# Nanobody mutations at the interface with a CsgH-like protein

The target was a CsgH-like domain-containing protein from Methylorubrum.

Target sequence: MPADLPPPPLACSLSEHRAGMQVEILAEIRANSVQRGLYRLRVMKDGPSGRTQVSQQAAFSLEPGAVARMHRVSLSMERQARYRAVLIVEAGDQATYRCERSGPEAADPL

Starting nanobody, numbered sequentially along the chain: QVQLVESGGGLVQVGGSLRLSCVVSGSSFYDGDIGWYRQAPGKRREMVADIVFGIIIRYAGSVKGRFTISRDNAKKTSYLQMNNVKPEDTGVYYCRLASLWDYWGQGTQVTVSS

Folding the sequences together gives this model.
Amino acid sequence: MPADLPPPPLACSLSEHRAGMQVEILAEIRANSVQRGLYRLRVMKDGPSGRTQVSQQAAFSLEPGAVARMHRVSLSMERQARYRAVLIVEAGDQATYRCERSGPEAADPL
Amino acid sequence: QVQLVESGGGLVQVGGSLRLSCVVSGSSFYDGDIGWYRQAPGKRREMVADIVFGIIIRYAGSVKGRFTISRDNAKKTSYLQMNNVKPEDTGVYYCRLASLWDYWGQGTQVTVSS
Repeated sequence: MPADLPPPPLACSLSEHRAGMQVEILAEIRANSVQRGLYRLRVMKDGPSGRTQVSQQAAFSLEPGAVARMHRVSLSMERQARYRAVLIVEAGDQATYRCERSGPEAADPL
Repeated sequence: QVQLVESGGGLVQVGGSLRLSCVVSGSSFYDGDIGWYRQAPGKRREMVADIVFGIIIRYAGSVKGRFTISRDNAKKTSYLQMNNVKPEDTGVYYCRLASLWDYWGQGTQVTVSS
């Protein structure tokens, strides 16, 4: 009995990359079929140096196997600062995907 | 300090209607995404409905067409109107405010009887 399900026609992800005292948020949309739509990205940051909110939105058009990478969002992450990123992808009729990420990622090096 | 208080739960007959309310106290209501989640016995908490970025409304497939989420910004309140309820809608319903932090209410029980 085949147990593998086909991958969804569209998937989103958010990743965090540290660069010194900055954290960069990268949003990606992956397509397994022809996909058109809109994305909206909101990144909120709060910390001792203040509050920031960055928003991006745009249309996208992807061929099967393609990946759209959004403009990176760079945040200064002083001590005790935190962020939350939410990505909404509206594709085709009625399909709405949500990806979210909070951070900075807990760093317990052991 | 942010607090979420759910109300409106109770016993409802199959096919009936119930309206849940979530009152949010604190300064984060306008900055966050408000949503409703539910947990049936022995199951994971699942999303039912949310309002994201203030305008994007999403529903779980199992409730689409039967439930309606709304918000009243002046009252800092979110509503979940539950219509044509089914036995599988039974569970504890939690309000979530997803701003910088996740804030959850303590839940309100909904029991659908046949």

Every structure and outcome described here came from computational prediction, and none was measured in an experiment.

## CDR1 and CDR2 opposite target R40, R42 and R51

The first round introduced F53L in CDR2, where the phenylalanine lay against target R40, R42, V86 and I88. Predicted binding was much weaker, and the variant could not be placed on the target with confidence. A broad aromatic ring can cover both aliphatic residues and the flat faces of arginines, which leucine probably could not do.

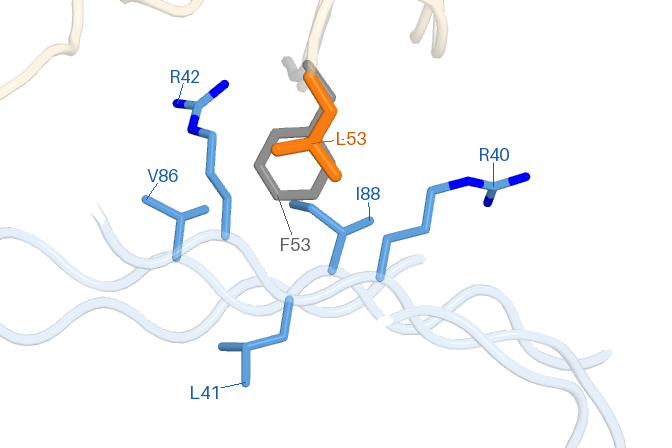
Close-up of F53L with target R40, R42, V86 and I88, showing the old side chain in gray, the new one in orange and target residues in blue. These views use one predicted model apiece and draw its polar contacts as dashes; the description keeps to bonds found in a majority of the models.

D33N replaced a CDR1 aspartate that formed salt bridges with target R42 and R98. By the model, this nanobody was far less likely to bind. No reliable pose emerged. Because asparagine keeps nearly the same shape, the missing negative charge was the likely cause.

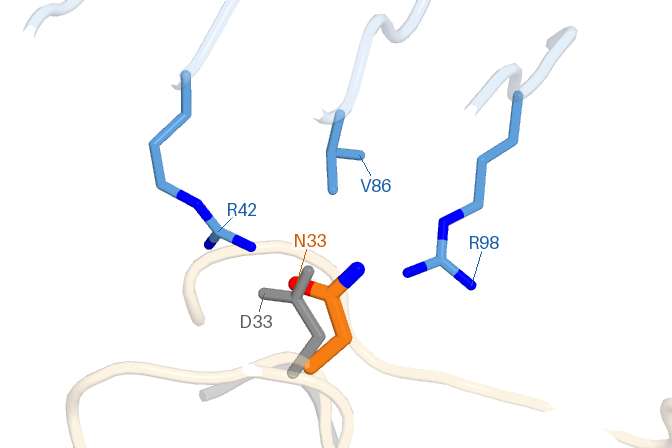
D33N, with the variant laid onto the earlier design's pose, beside target R42, V86 and R98.

Nearby, D31S removed the aspartate that paired with target R51. Predicted affinity was essentially unchanged, and the starting sequence remained the working design. The serine only grazed target R42 and M44. The salt bridge apparently contributed little, as often happens when water competes for an ion pair.

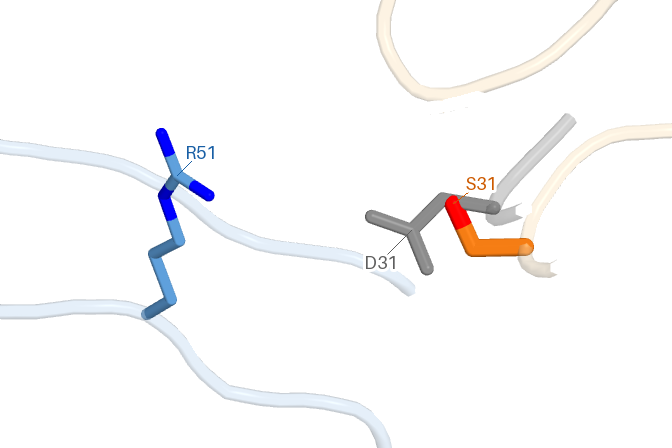
D31S shown with target R51.

I55T altered a CDR2 isoleucine that made only glancing contact with target R40. The mutation was computed to be favorable and entered the working design. Threonine touched that arginine just as lightly, so the contacts did not explain the gain.

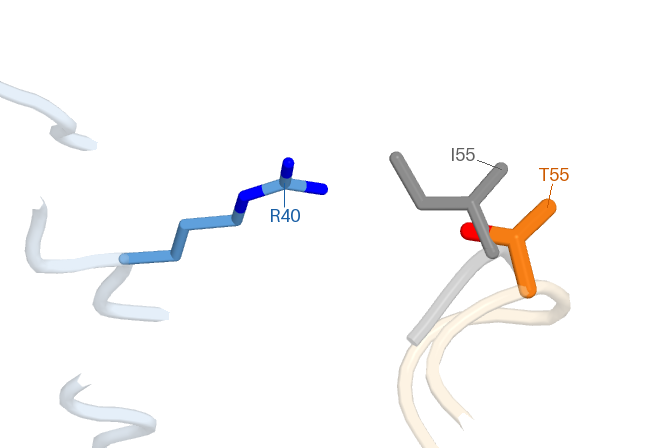
I55T shown with target R40.

## Around target R82, R84 and R98

In CDR3, A98R replaced an alanine that brushed target R42, R84 and R98. Predicted affinity was far lower, and the model found no dependable arrangement of the complex. A long, positive side chain among these arginines would plausibly cause both crowding and repulsion.

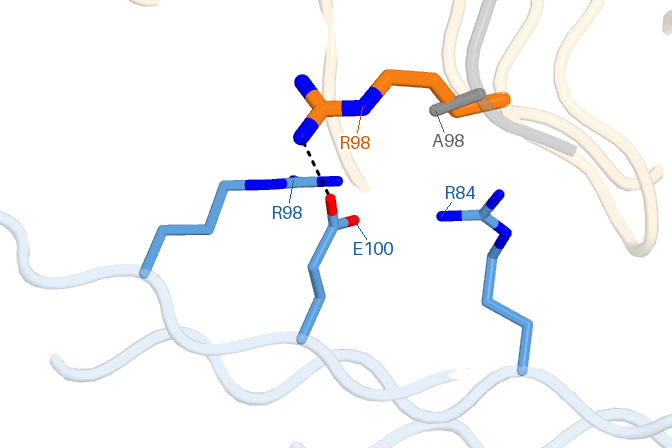
Binder mutation A98R with target R84, R98 and E100.

The next round tested R58L in CDR2. The original arginine rested on target T96 and R98, close to the latter's positive charge. Predicted binding was stronger, and the mutation was carried forward alongside I55T. Leucine kept both packing partners, which suggested that the benefit lay in relieving repulsion. Elsewhere, binder D33 gained a salt bridge and binder A98 a backbone hydrogen bond to target R84, while binder D102 lost its bridge to that residue. Binder Y37 also acquired a hydrogen bond to target R98.

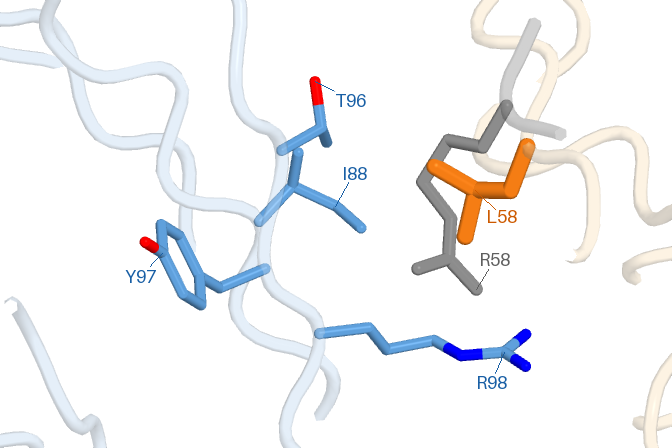
R58L beside target I88, T96, Y97 and R98.

W101Y exchanged aromatic residues in CDR3, where tryptophan leaned on target R82. The exchange was computed to be unfavorable. Tyrosine still met that arginine, and binder L100 shifted its packing from target K45 to R82. The larger indole may have offered the arginine a better surface.

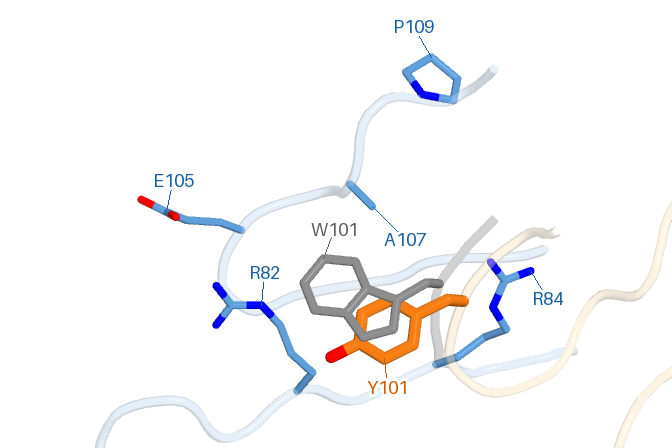
W101Y with target R82, R84, E105, A107 and P109.

R96Y changed a CDR3 arginine in mixed surroundings: it formed a salt bridge with target E100 but also sat near the like charge of target R84. The variant was much less likely to bind, according to the model. Tyrosine made no stable target contact, and the bonds that binder D33, Y37 and A98 had gained with R58L disappeared. Binder D102 recovered its bridge to target R84, and binder F53 reached target L41. Pairing with the glutamate seemed to outweigh the nearby repulsion, perhaps by holding the interface in register.

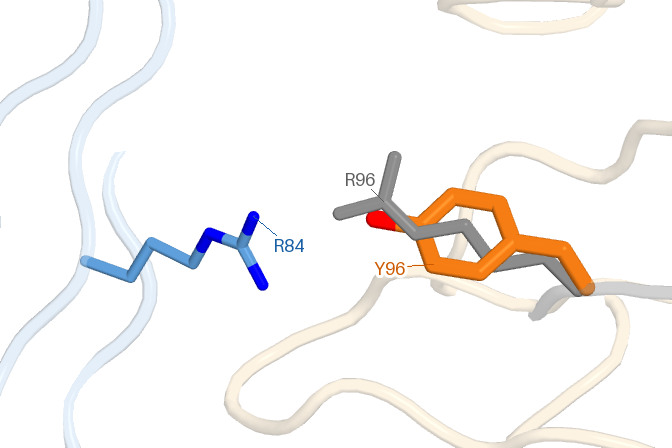
R96Y near target R84, with the old binder laid onto the new pose.

## The surface near target I88 and R98

I56L substituted an isomer for the CDR2 isoleucine that contacted target R40 and I88. Predicted affinity was lower than for the working design. Leucine retained target I88 but no longer packed against R40, implying that the branching of isoleucine better spanned the pair.

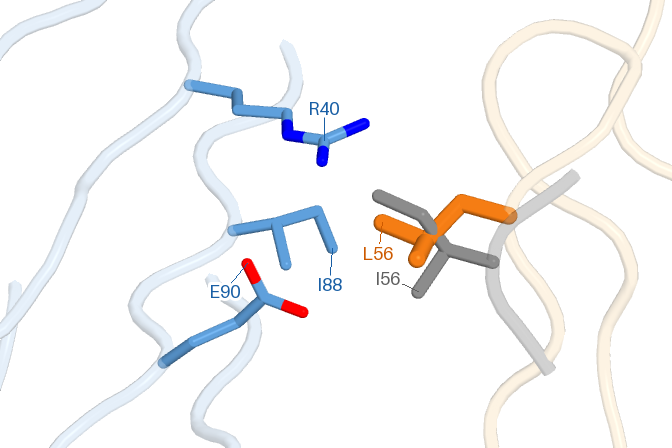
I56L with target R40, I88 and E90.

L58F placed a ring where leucine covered target T96 and R98. Predicted binding weakened, so leucine stayed. Phenylalanine kept those contacts and extended to target I88, but the hydrogen bond from binder Y37 to target R98 was lost. The added bulk may have disturbed the position of that arginine.

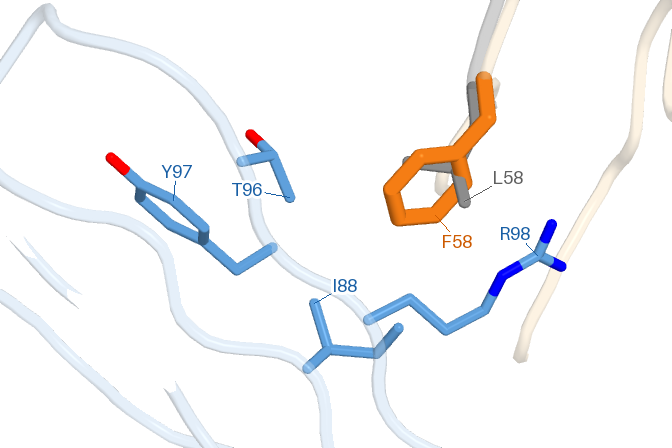
L58F beside target I88, T96, Y97 and R98.

With I56R, the isoleucine lying across target R40 and I88 became a charged residue. This was computed to be highly unfavorable. The arginine formed a salt bridge with target E90, but it left I88 and lay against the similarly charged target R40. The new ion pair probably could not repay the repulsion and the lost hydrophobic contact.

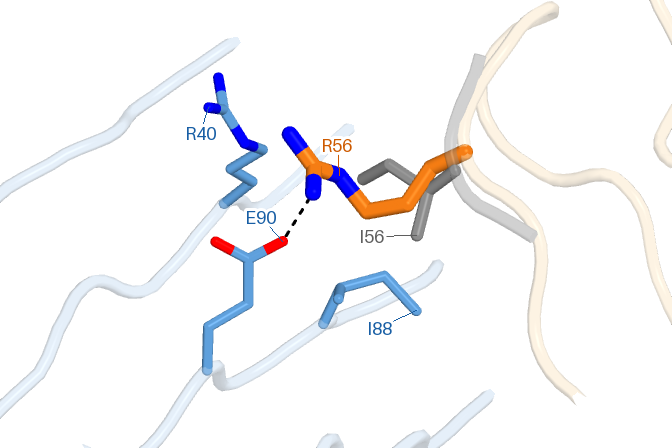
I56R with target R40, I88 and E90.

D33L returned to the CDR1 aspartate, which in the working design now paired with target R84. The model judged the variant less likely to bind. Leucine settled against target R98, and binder D102 took over the bridge to target R84, where binder A98 traded its hydrogen bond for packing. Binder D31 lost its bridge to target R51, and binder F53 its packing against target R40. Together with D33N, this pointed to a preference for negative charge, although the two mutations were made in different backgrounds.

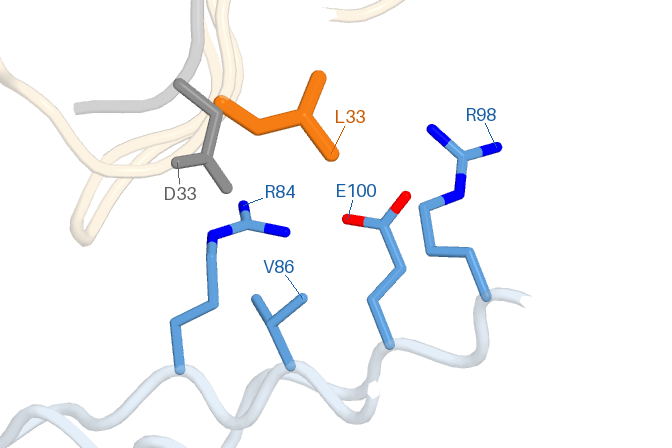
D33L with target R84, V86, R98 and E100.

## CDR3 and CDR2 across the target strands

S99N lengthened a CDR3 serine that by this stage only skimmed target M44 and R84. Predicted affinity fell. The asparagine made a backbone hydrogen bond to target R84, so the contacts offered no clear reason for the loss.

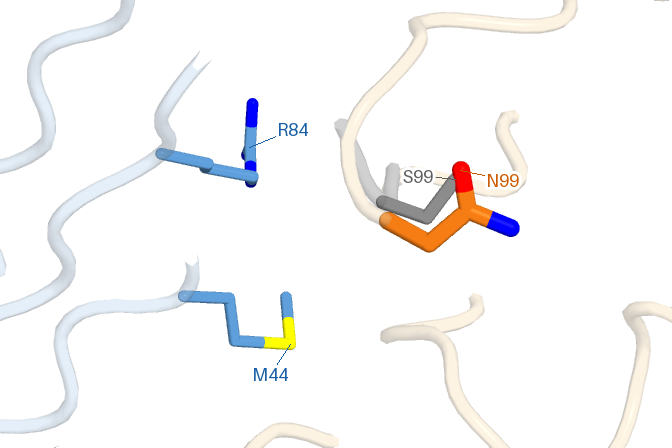
S99N beside target M44 and R84.

F53V put a short, branched side chain in place of the ring that spanned target R40, R42, V86 and I88. Binding was predicted to be far weaker. As with leucine, the pose was uncertain, which suggested that hydrophobic character alone was insufficient here.

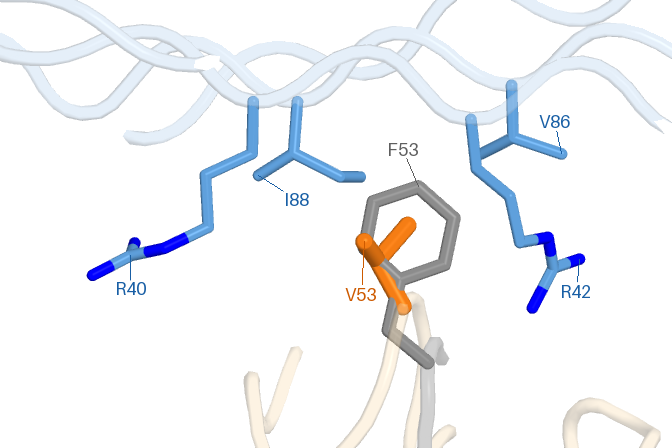
F53V with target R40, R42, V86 and I88.

L100V shortened a CDR3 leucine that nestled against target M44, K45, D46 and Y83 and made a backbone hydrogen bond to target R82. Predicted affinity was higher, and the mutation joined the working design. Valine preserved all these interactions and added packing against target R82, while binder A98 gained packing against target R84. The more compact side chain may have let the loop sit closer to the strands.

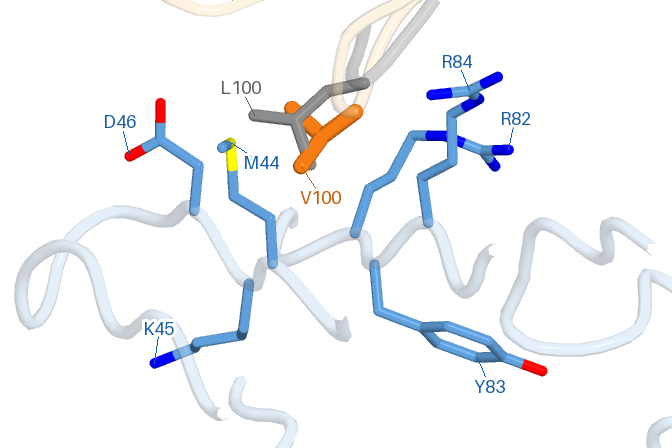
L100V among target M44, K45, D46, R82, Y83 and R84.

A98L enlarged the binder alanine, which now both rested on target R84 and formed a backbone hydrogen bond with it. The mutation was computed to be strongly unfavorable. Leucine kept the packing but lost the hydrogen bond. Binder S99 and V100 formed backbone bonds to target R84 instead, V100 gave up its bond to target R82, and binder D33 switched from target R84 to R42. Since an uncharged replacement had now fared poorly as well as arginine, limited space was the simplest explanation.

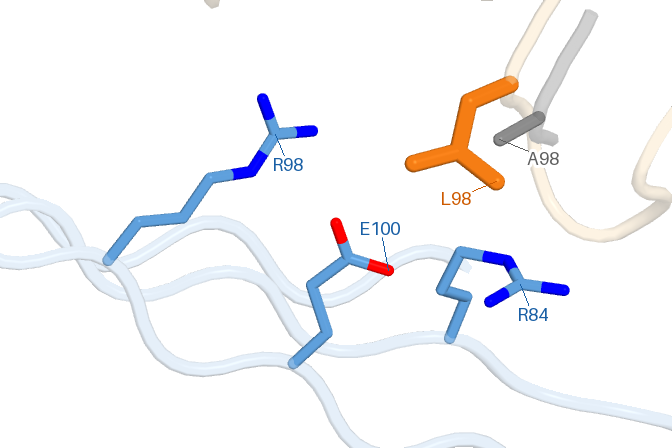
Binder mutation A98L with target R84, R98 and E100.

F53G removed the side chain that covered target R40, R42, V86 and I88. By the model, binding became much less likely. Glycine retained only a faint contact with target R42, which gained a salt bridge from binder D33. That bridge presumably could not replace the surface supplied by the ring.

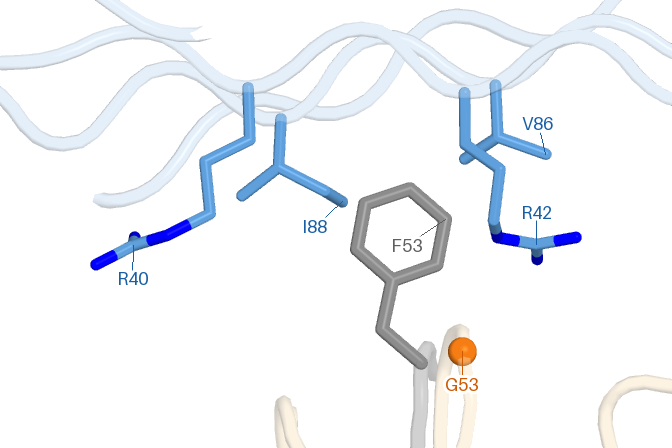
F53G with target R40, R42, V86 and I88.

## The interface as a whole

The best design was I55T/R58L/L100V. Its predicted binding was far stronger than that of the starting nanobody, and its interface was modelled with confidence.

Final sequence: QVQLVESGGGLVQVGGSLRLSCVVSGSSFYDGDIGWYRQAPGKRREMVADIVFGTIILYAGSVKGRFTISRDNAKKTSYLQMNNVKPEDTGVYYCRLASVWDYWGQGTQVTVSS

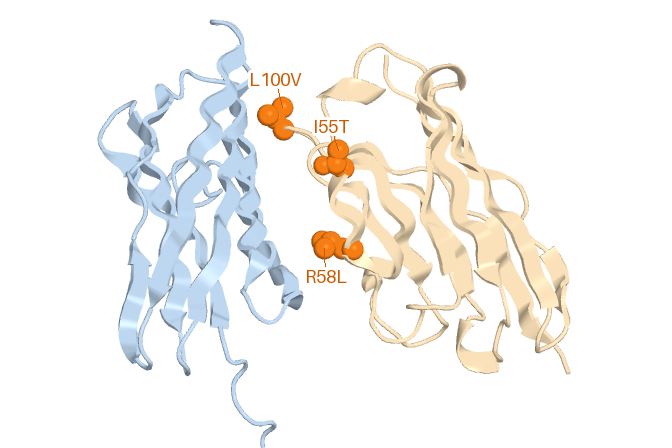
The final complex, with the target in pale blue, the binder in pale orange and the side chains of I55T/R58L/L100V as orange spheres.

The target presented arginine-rich strands with hydrophobic footholds at M44, V86 and I88. Against this surface, the predictions favored closely fitted nonpolar side chains on the binder: an aromatic ring at position 53, isoleucine at 56, leucine at 58, a small alanine at 98, a compact valine at 100 and tryptophan at 101. Threonine was preferred to isoleucine at 55, for no evident structural reason.

Among the charged residues, the predictions favored keeping binder D33 opposite the target arginines and binder R96 opposite target E100, whereas binder D31 could be exchanged for serine. Binder D50 paired with target R98 and binder V52 contacted target I88, but neither was varied. The predictions argued against arginine at binder positions 56, 58 and 98, where it would face target arginines. They also disfavored shrinking binder F53, neutralizing D33, enlarging A98 or replacing L58 with a bulkier ring.